The starting design is a nanobody that lies across a helical surface of its target, a Clostridiaceae phage tail assembly chaperone protein (E, or 41 or 14). The target sequence may cover just one domain.

Target: MARKISVKPVERIELEFADGTKKDILFSAASVATLDEEFDGALKVVSKIQTQPYETGAKIIYAGMKVCDDSITLDEVKALTVEMPFDIIMELIEEFTNNLSKTMNKKDIGAFKKDFIKEILQNMK

Starting nanobody: DVQLQASGGGSVQAGGSLRLSCVASQNLSYRLAQGWYRQVPGSQRERVALIVLGLRLYAGSVEGRFTISRDNAKNSIYLQMNNLKPEDSAVYYCRAYSFRDYWGQGTQVTVSS

Backbone model:
């Protein structure tokens, strides 16, 4: 007898720029994998928000855009983020962290929050 | 600079509820962290509830009873405190943290048995 699992997909975010350019972002397990594979992992990337706020934002946005467009490069995303208001960058970072907490099982969420607290609170001094 | 104004403290019987408010002079949602601390005379100030990059964190002693929330349109954060206990009595402070550390004035919460 087959086990039934219902899948609710993560919602896409569409950015629209003044010139009419549109870019899709999907903050899913694939975006976390990009951060793990191409950088030092999601926790290490986010932990640098105070010292490297724009680079941190660009890496997270890149990881989300790459899910929707595998040809995008970090340099292209950096060029896009130069024109973005900082509050929009921070909003996208919050969407990233919120989606992670929704897609992880209880054990993994607990471990993630523990590591996240350690890294972030260490920098609140 | 950011200025924070806390309100909503008061006296309540055990089992009761209170809602604290903290209004900021600027949008809080784009700071690294914002939330609530409390202090009982003779003790160190302790973390109660934080929003850190959108994630909500609670002290173990208040988890399940307190809820932190944020209203970006009103530049405000809130602490809903349910099922209050005498040990929750303290001065409650709001905090916003990023590159600078901002604290509100305290608001007293007193829970009688």
């Amino acid at each position: 007898m087959a086990r039934k699992i219902s899948v609710k997909p993560v919602e896409r975010i569409e950015l629209e720029f003044a010139d009419g350019t549109k870019k899709d972002i999907l903050f899913s397990a694939a975006s976390v994998a990009t951060l793990d594979e191409e950088f030092d992992g999601a926790l290490k990337v986010v932990s640098k928000i105070q010292t490297q706020p724009y680079e941190t934002g660009a890496k997270i946005i890149y990881a989300g855009m790459k899910v929707c467009d595998d040809s995008i490069t970090l340099d292209e995303v950096k060029a896009l983020t130069v024109e973005m208001p900082f509050d929009i960058i921070m909003e996208l970072i919050e969407e990233f962290t919120n989606n992670l907490s929704k897609t992880m099982n209880k054990k993994d969420i607990g471990a993630f929050k523990k590591d996240f607290i350690k890294e972030i609170l260490q920098n609140m001094k | 600079d950011v200025q924070l104004q806390a309100s909503g403290g008061g006296s309540v019987q055990a089992g009761g509820s209170l809602r604290l408010s903290c209004v900021a002079s600027q949008n809080l949602s784009y700071r690294l962290a914002q939330g609530w601390y409390r202090q009982v005379p003779g003790s160190q100030r302790e973390r109660v509830a934080l929003i850190v990059l959108g994630l909500r964190l609670y002290a173990g002693s208040v988890e399940g009873r307190f809820t932190i929330s944020r209203d970006n349109a009103k530049n405000s954060i809130y602490l809903q405190m349910n099922n209050l206990k005498p040990e929750d009595s303290a001065v409650y402070y709001c905090r916003a943290y990023s590159f600078r550390d901002y604290w509100g004035q305290g608001t007293q919460v007193t829970v009688s048995s």

Residues are numbered sequentially along each chain, not by an antibody scheme. The binder's CDR1 loop touches target Q50, D87, M90, I120 and M124. CDR2 rests on target F112, F116, I117 and I120, with backbone hydrogen bonds to T97 and K113. CDR3 meets target Q50, N123 and M124, and framework R70 forms a salt bridge with target E94. All structures and binding changes here are computed predictions, not laboratory measurements.

Q: Binder Y30, in CDR1, rests against target D87 and M90. What does Y30L do?

A: It is computed to be neutral and is not kept. Leucine holds on to target D87 and trades M90 for F86, apparently an even exchange.

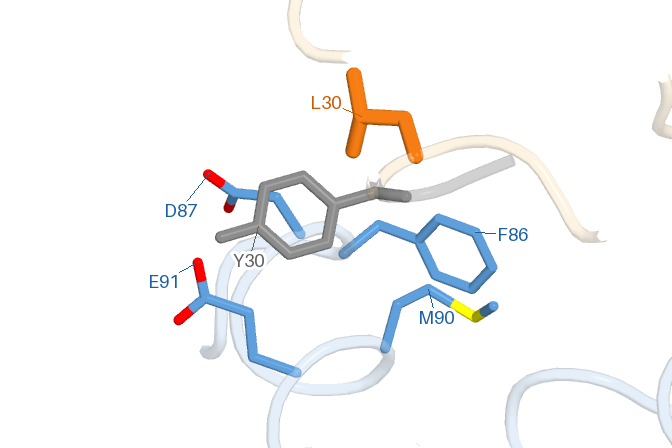
Y30L is shown with the old side chain in gray, the new one in orange, and target F86, D87, M90 and E91 in blue. Only one of the repeated predictions is pictured each time, with dashes for its possible hydrogen bonds; the text counts only contacts that most of the models share.

Q: In CDR3, F99 leans on target Q50. How does F99S fare?

A: The prediction hardly moves, so F99 stays. Serine makes no lasting contact, which suggests that the ring contributes little.

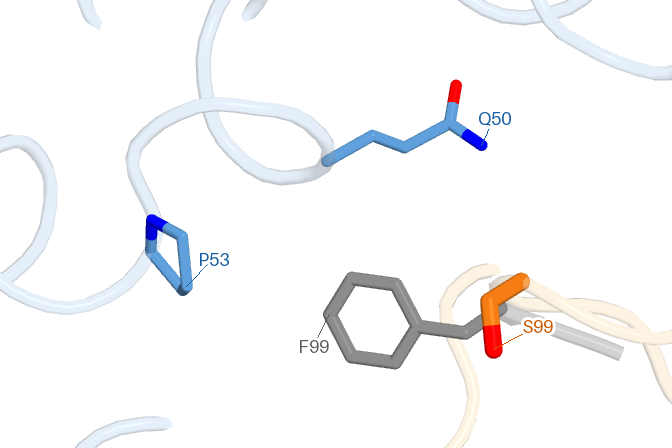
F99S is shown with target Q50 and P53.

Q: What if Y30S replaces the ring beside target D87 and M90 with a small polar group?

A: This variant is computed to be neutral and is set aside. Serine still touches target D87, while binder V52 loses target F116 at no evident cost.

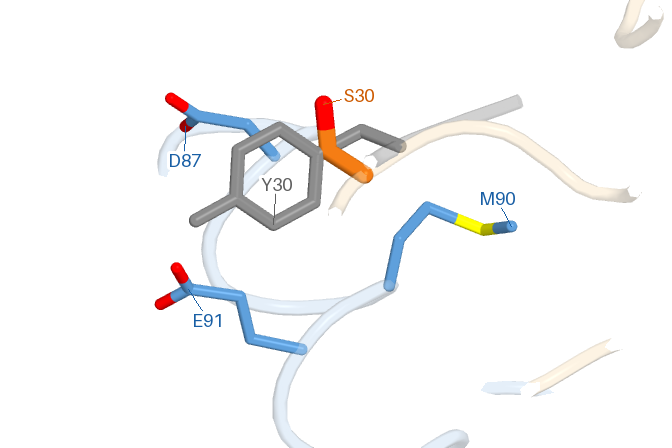
Y30S appears beside target D87, M90 and E91.

Q: Y30R puts a positive charge where tyrosine meets target D87 and M90. What follows?

A: Predicted binding is about the same, and Y30 remains. Arginine touches target D87 without forming a salt bridge. Binder F99 gains target F86, and binder V52 loses target F116.

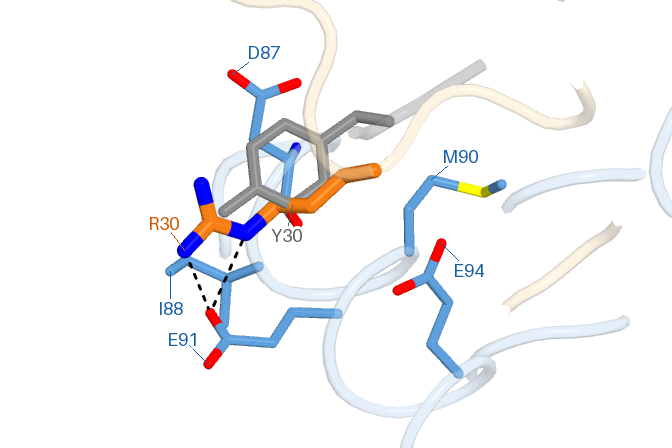
Y30R is drawn with target D87, I88, M90, E91 and E94.

Q: And Y30K, at the same spot by target D87 and M90?

A: It too is computed to be neutral and is not adopted. Lysine contacts target D87, and binder F99 again reaches target F86. Position 30 seems tolerant of both size and charge.

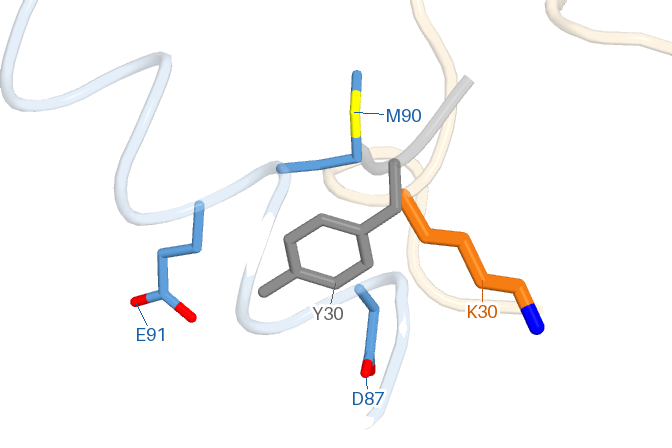
Y30K is shown near target D87, M90 and E91.

Q: In CDR2, L55 sits against target T97, F112 and F116. What comes of L55F?

A: The substitution is computed to be favorable and enters the working design. Phenylalanine lies against target F112 and K113, and its broad ring may suit this partly aromatic patch. Other shifts could also matter: binder L32 and F99 gain target M90 and F86, respectively, while binder V52 loses target F116 and binder R56 loses its backbone hydrogen bond to target K113.

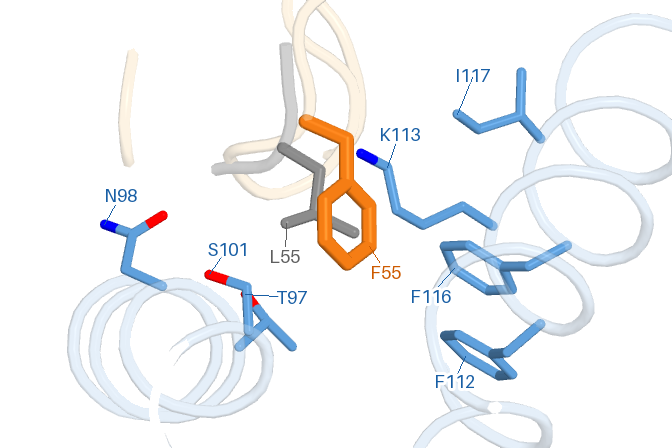
L55F appears among target residues including T97, F112, K113 and F116.

Q: S29, in CDR1, only grazes target M90. What is the effect of S29R?

A: The computed effect is neutral, so serine stays. Arginine reaches target E91 and forms a salt bridge, but the cost of shedding water and ordering a flexible side chain may offset that attraction.

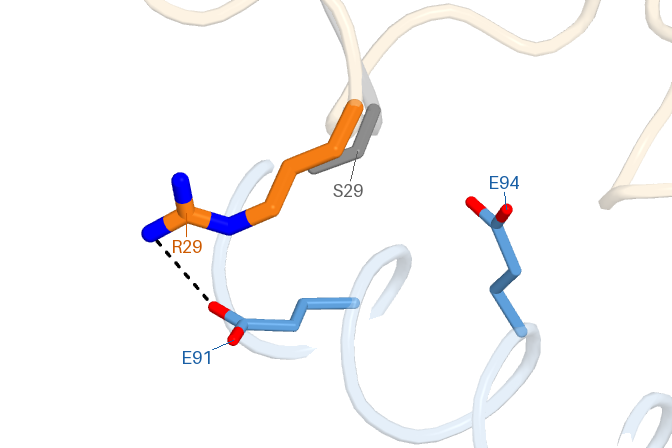
S29R is shown with target E91 and E94.

Q: Y97, in CDR3, hydrogen-bonds to the backbone of target N123 and rests on M124. How does Y97Q compare?

A: It is computed to be unfavorable and is dropped. Glutamine keeps the target M124 contact but not the N123 bond. Binder R95 also loses its bond to the target M124 backbone, although binder F55 gains target T97. Tyrosine's rigid reach probably helps organize these hydrogen bonds.

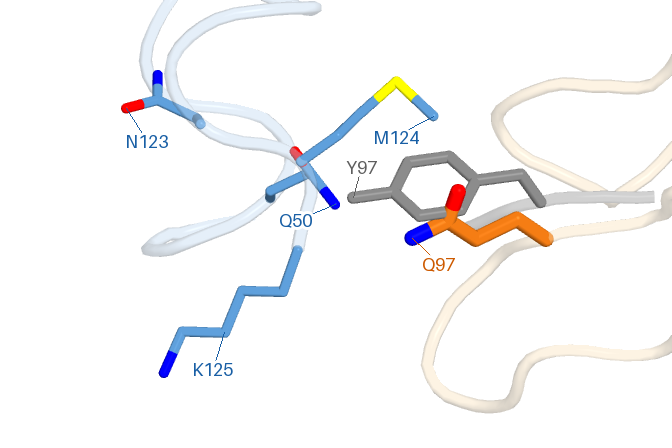
Y97Q is drawn with target Q50, N123, M124 and K125.

Q: In CDR1, L32 now contacts target I49, Q50 and M90. What happens with L32H?

A: The computed change is unfavorable, and leucine is retained. Histidine merely brushes target Q50, and a new contact between binder F55 and target T97 does not compensate. A polar ring seems a poor match for this largely nonpolar site.

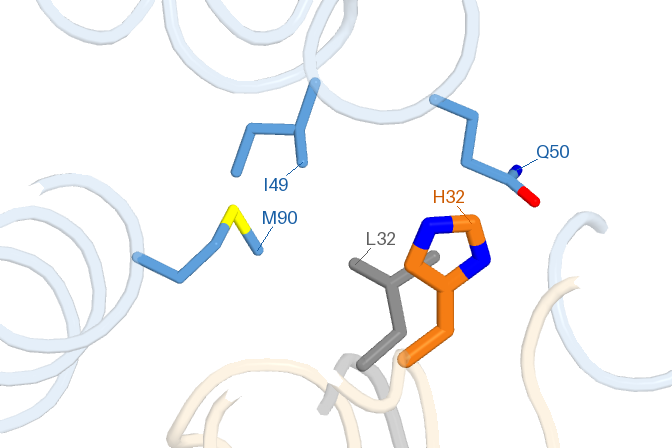
L32H appears beside target I49, Q50 and M90.

Q: What does Y97K do in place of the tyrosine that engages target N123 and M124?

A: This variant is computed to be unfavorable and is discarded. Its binding arrangement cannot be predicted reliably, so no contacts can explain the result, though it fits a preference for tyrosine here.

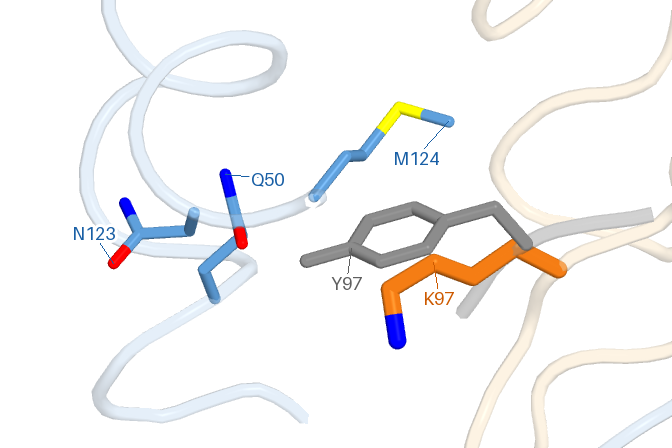
Y97K is shown with target Q50, N123 and M124.

Q: G54, in CDR2, makes a backbone hydrogen bond to target E94. What results from G54S?

A: It is computed to be strongly favorable and joins L55F in the working design. Serine nestles against target T97 and N98, hydrogen-bonding to T97 and to the backbone of N98. Binder F55 gains target T97 and binder Y97 bonds to target Q50, while binder L32 loses target M90 and binder L53 loses its backbone bond to target T97. The likely benefit is a small hydroxyl group placed among polar partners.

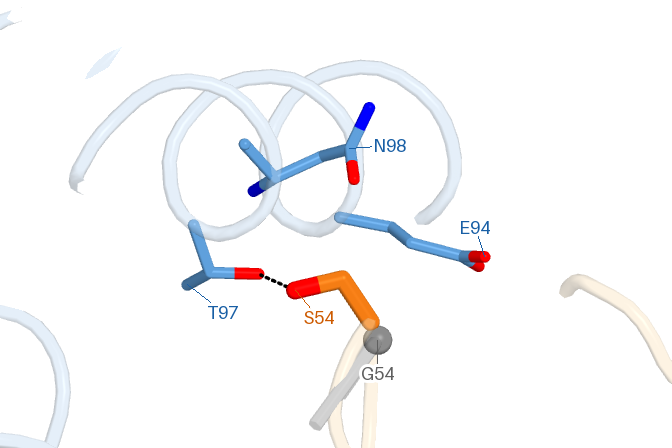
G54S is drawn with target E94, T97 and N98.

Q: Binder L32 now lies against target I49, Q50 and I120. How does L32Y fare?

A: The substitution is computed to be strongly unfavorable and is rejected. Tyrosine only skims target Q50, and contacts shift in all three loops. Binder Y30 moves from target D87 to E94, binder R31 and Y97 gain backbone bonds to target Q50, and binder V52 and F55 lose target I117. The larger ring may disturb how the nanobody sits.

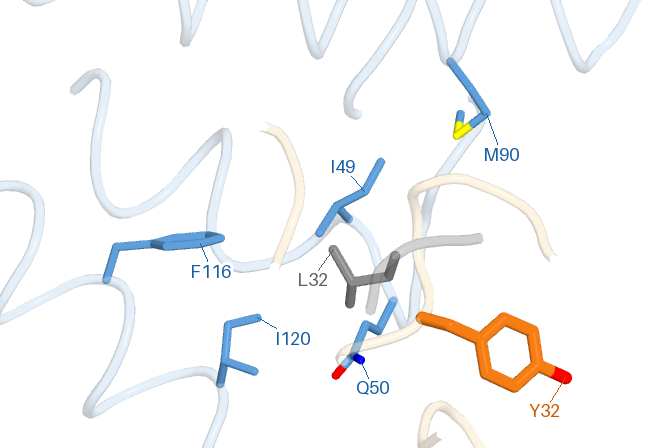
L32Y appears with target I49, Q50, M90, F116 and I120.

Q: R31, in CDR1, makes only glancing contact with target M90. What about R31F?

A: It is computed to be favorable and is carried forward. Phenylalanine scarcely meets target M90 either, so its own contacts do not explain the gain. Binder N27 acquires a hydrogen bond to target D87, hinting at an indirect effect on loop shape.

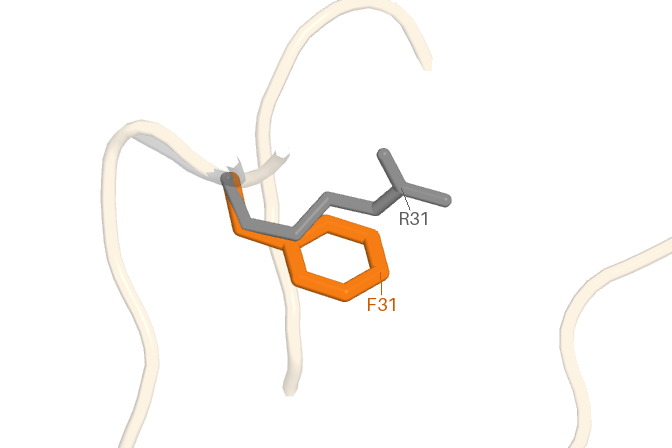
R31F is shown with no target residue close enough to draw.

Q: With F31 next door, binder L32 still touches target I49, Q50 and I120. What does L32Y do in this setting?

A: The computed outcome is unfavorable, so L32 stays. Tyrosine now settles against target I49, Q50 and M90 but misses I120, and binder Y97 loses its hydrogen bond to target Q50. Leucine's shape appears to fit better than either ring tried.

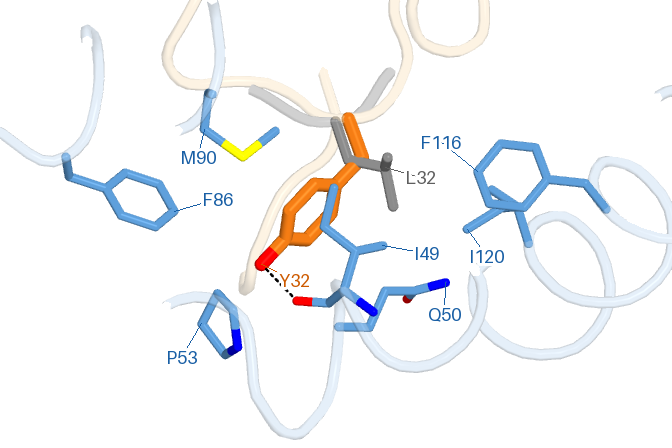
L32Y is drawn among target residues including I49, Q50, M90 and I120.

Q: L53, in CDR2, sits among target I49, I93, E94 and F116. What is predicted for L53Y?

A: It is computed to be strongly unfavorable and is not kept. No dependable arrangement of the complex emerges, so crowding by the larger ring is only a guess.

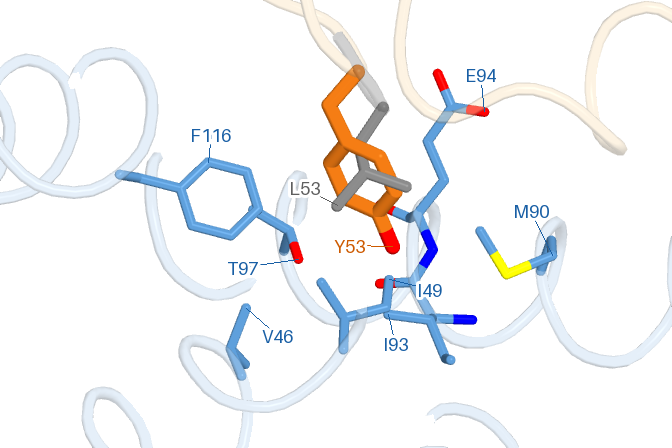
L53Y is shown with target residues including I49, I93, E94 and F116.

Q: Binder F99 now rests on target P53 and F86. What does F99V change?

A: Very little, as it is computed to be neutral, and the working design stands. Valine has no persistent target contact, so the ring's packing again seems dispensable.

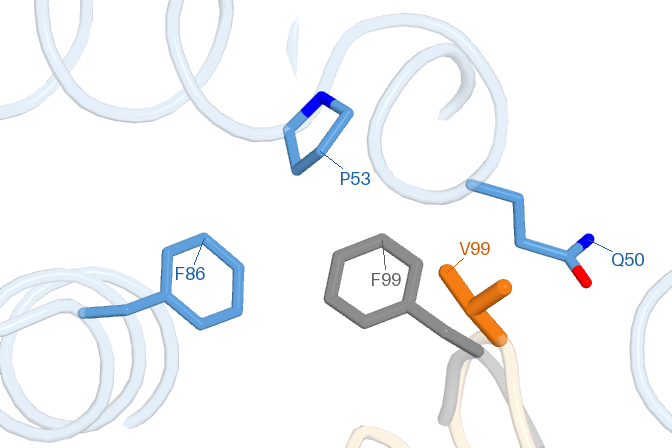
F99V appears near target Q50, P53 and F86.

Q: What if F99M swaps that ring on target P53 and F86 for a flexible chain?

A: Predicted binding stays roughly level, and F99 remains. Methionine just brushes target Q50, consistent with a position that bears little load.

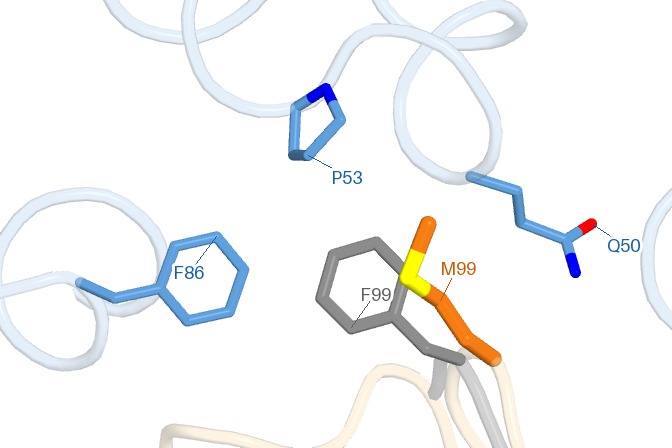
F99M is drawn with target Q50, P53 and F86.

Q: L53N puts an amide where leucine contacts target I49, I93, E94 and F116. What follows?

A: The variant is computed to be strongly unfavorable and is dropped. Asparagine touches target T97 and F116 and hydrogen-bonds to T97, but gives up I49, I93 and E94. Binder S54 loses its packing on target T97 and its bond to that backbone, and binder V52 loses target F116, while binder S29 gains target E91. Together with L53Y, this suggests a site suited to a nonpolar group of leucine's size.

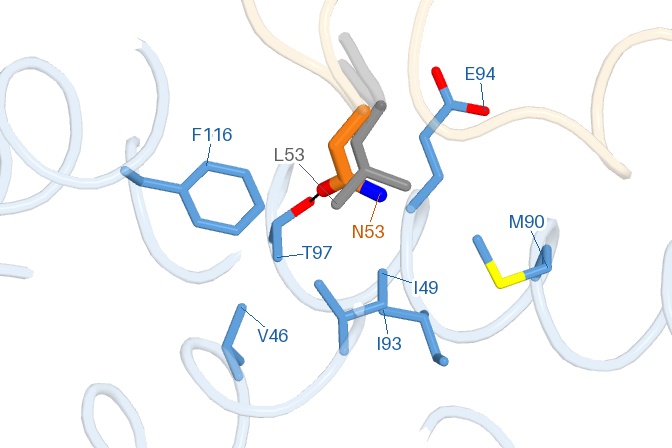
L53N appears among target residues including I49, I93, T97 and F116.

The best design overall carries R31F, G54S and L55F. It is computed to be strongly favorable relative to the start, and its interface is predicted with confidence.

Final nanobody: DVQLQASGGGSVQAGGSLRLSCVASQNLSYFLAQGWYRQVPGSQRERVALIVLSFRLYAGSVEGRFTISRDNAKNSIYLQMNNLKPEDSAVYYCRAYSFRDYWGQGTQVTVSS

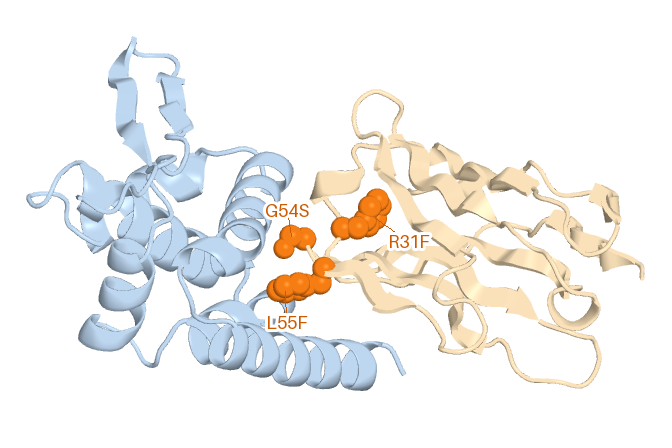
The whole final complex is shown with the target in pale blue, the binder in pale orange, and the side chains of R31F, G54S and L55F as orange spheres.

Against this target, the predictions favor closely fitted nonpolar side chains supported by well-placed hydrogen bonds. Binder L32 sits on target I49, Q50 and I120, and binder L53 among target I49, I93 and F116. A small hydroxyl at binder position 54 serves target T97 and N98, while phenylalanine at 55 covers target F112, K113, F116 and I117. Binder Y97 links target Q50, N123 and M124. Phenylalanine is also favored at binder position 31, perhaps indirectly.

Binder positions 30 and 99 accept varied side chains with little predicted effect, and a salt bridge from position 29 brings no clear gain. The predictions argue against histidine or tyrosine at 32, a bulky or polar replacement at 53, and exchanging the tyrosine at 97 for a flexible polar or charged chain.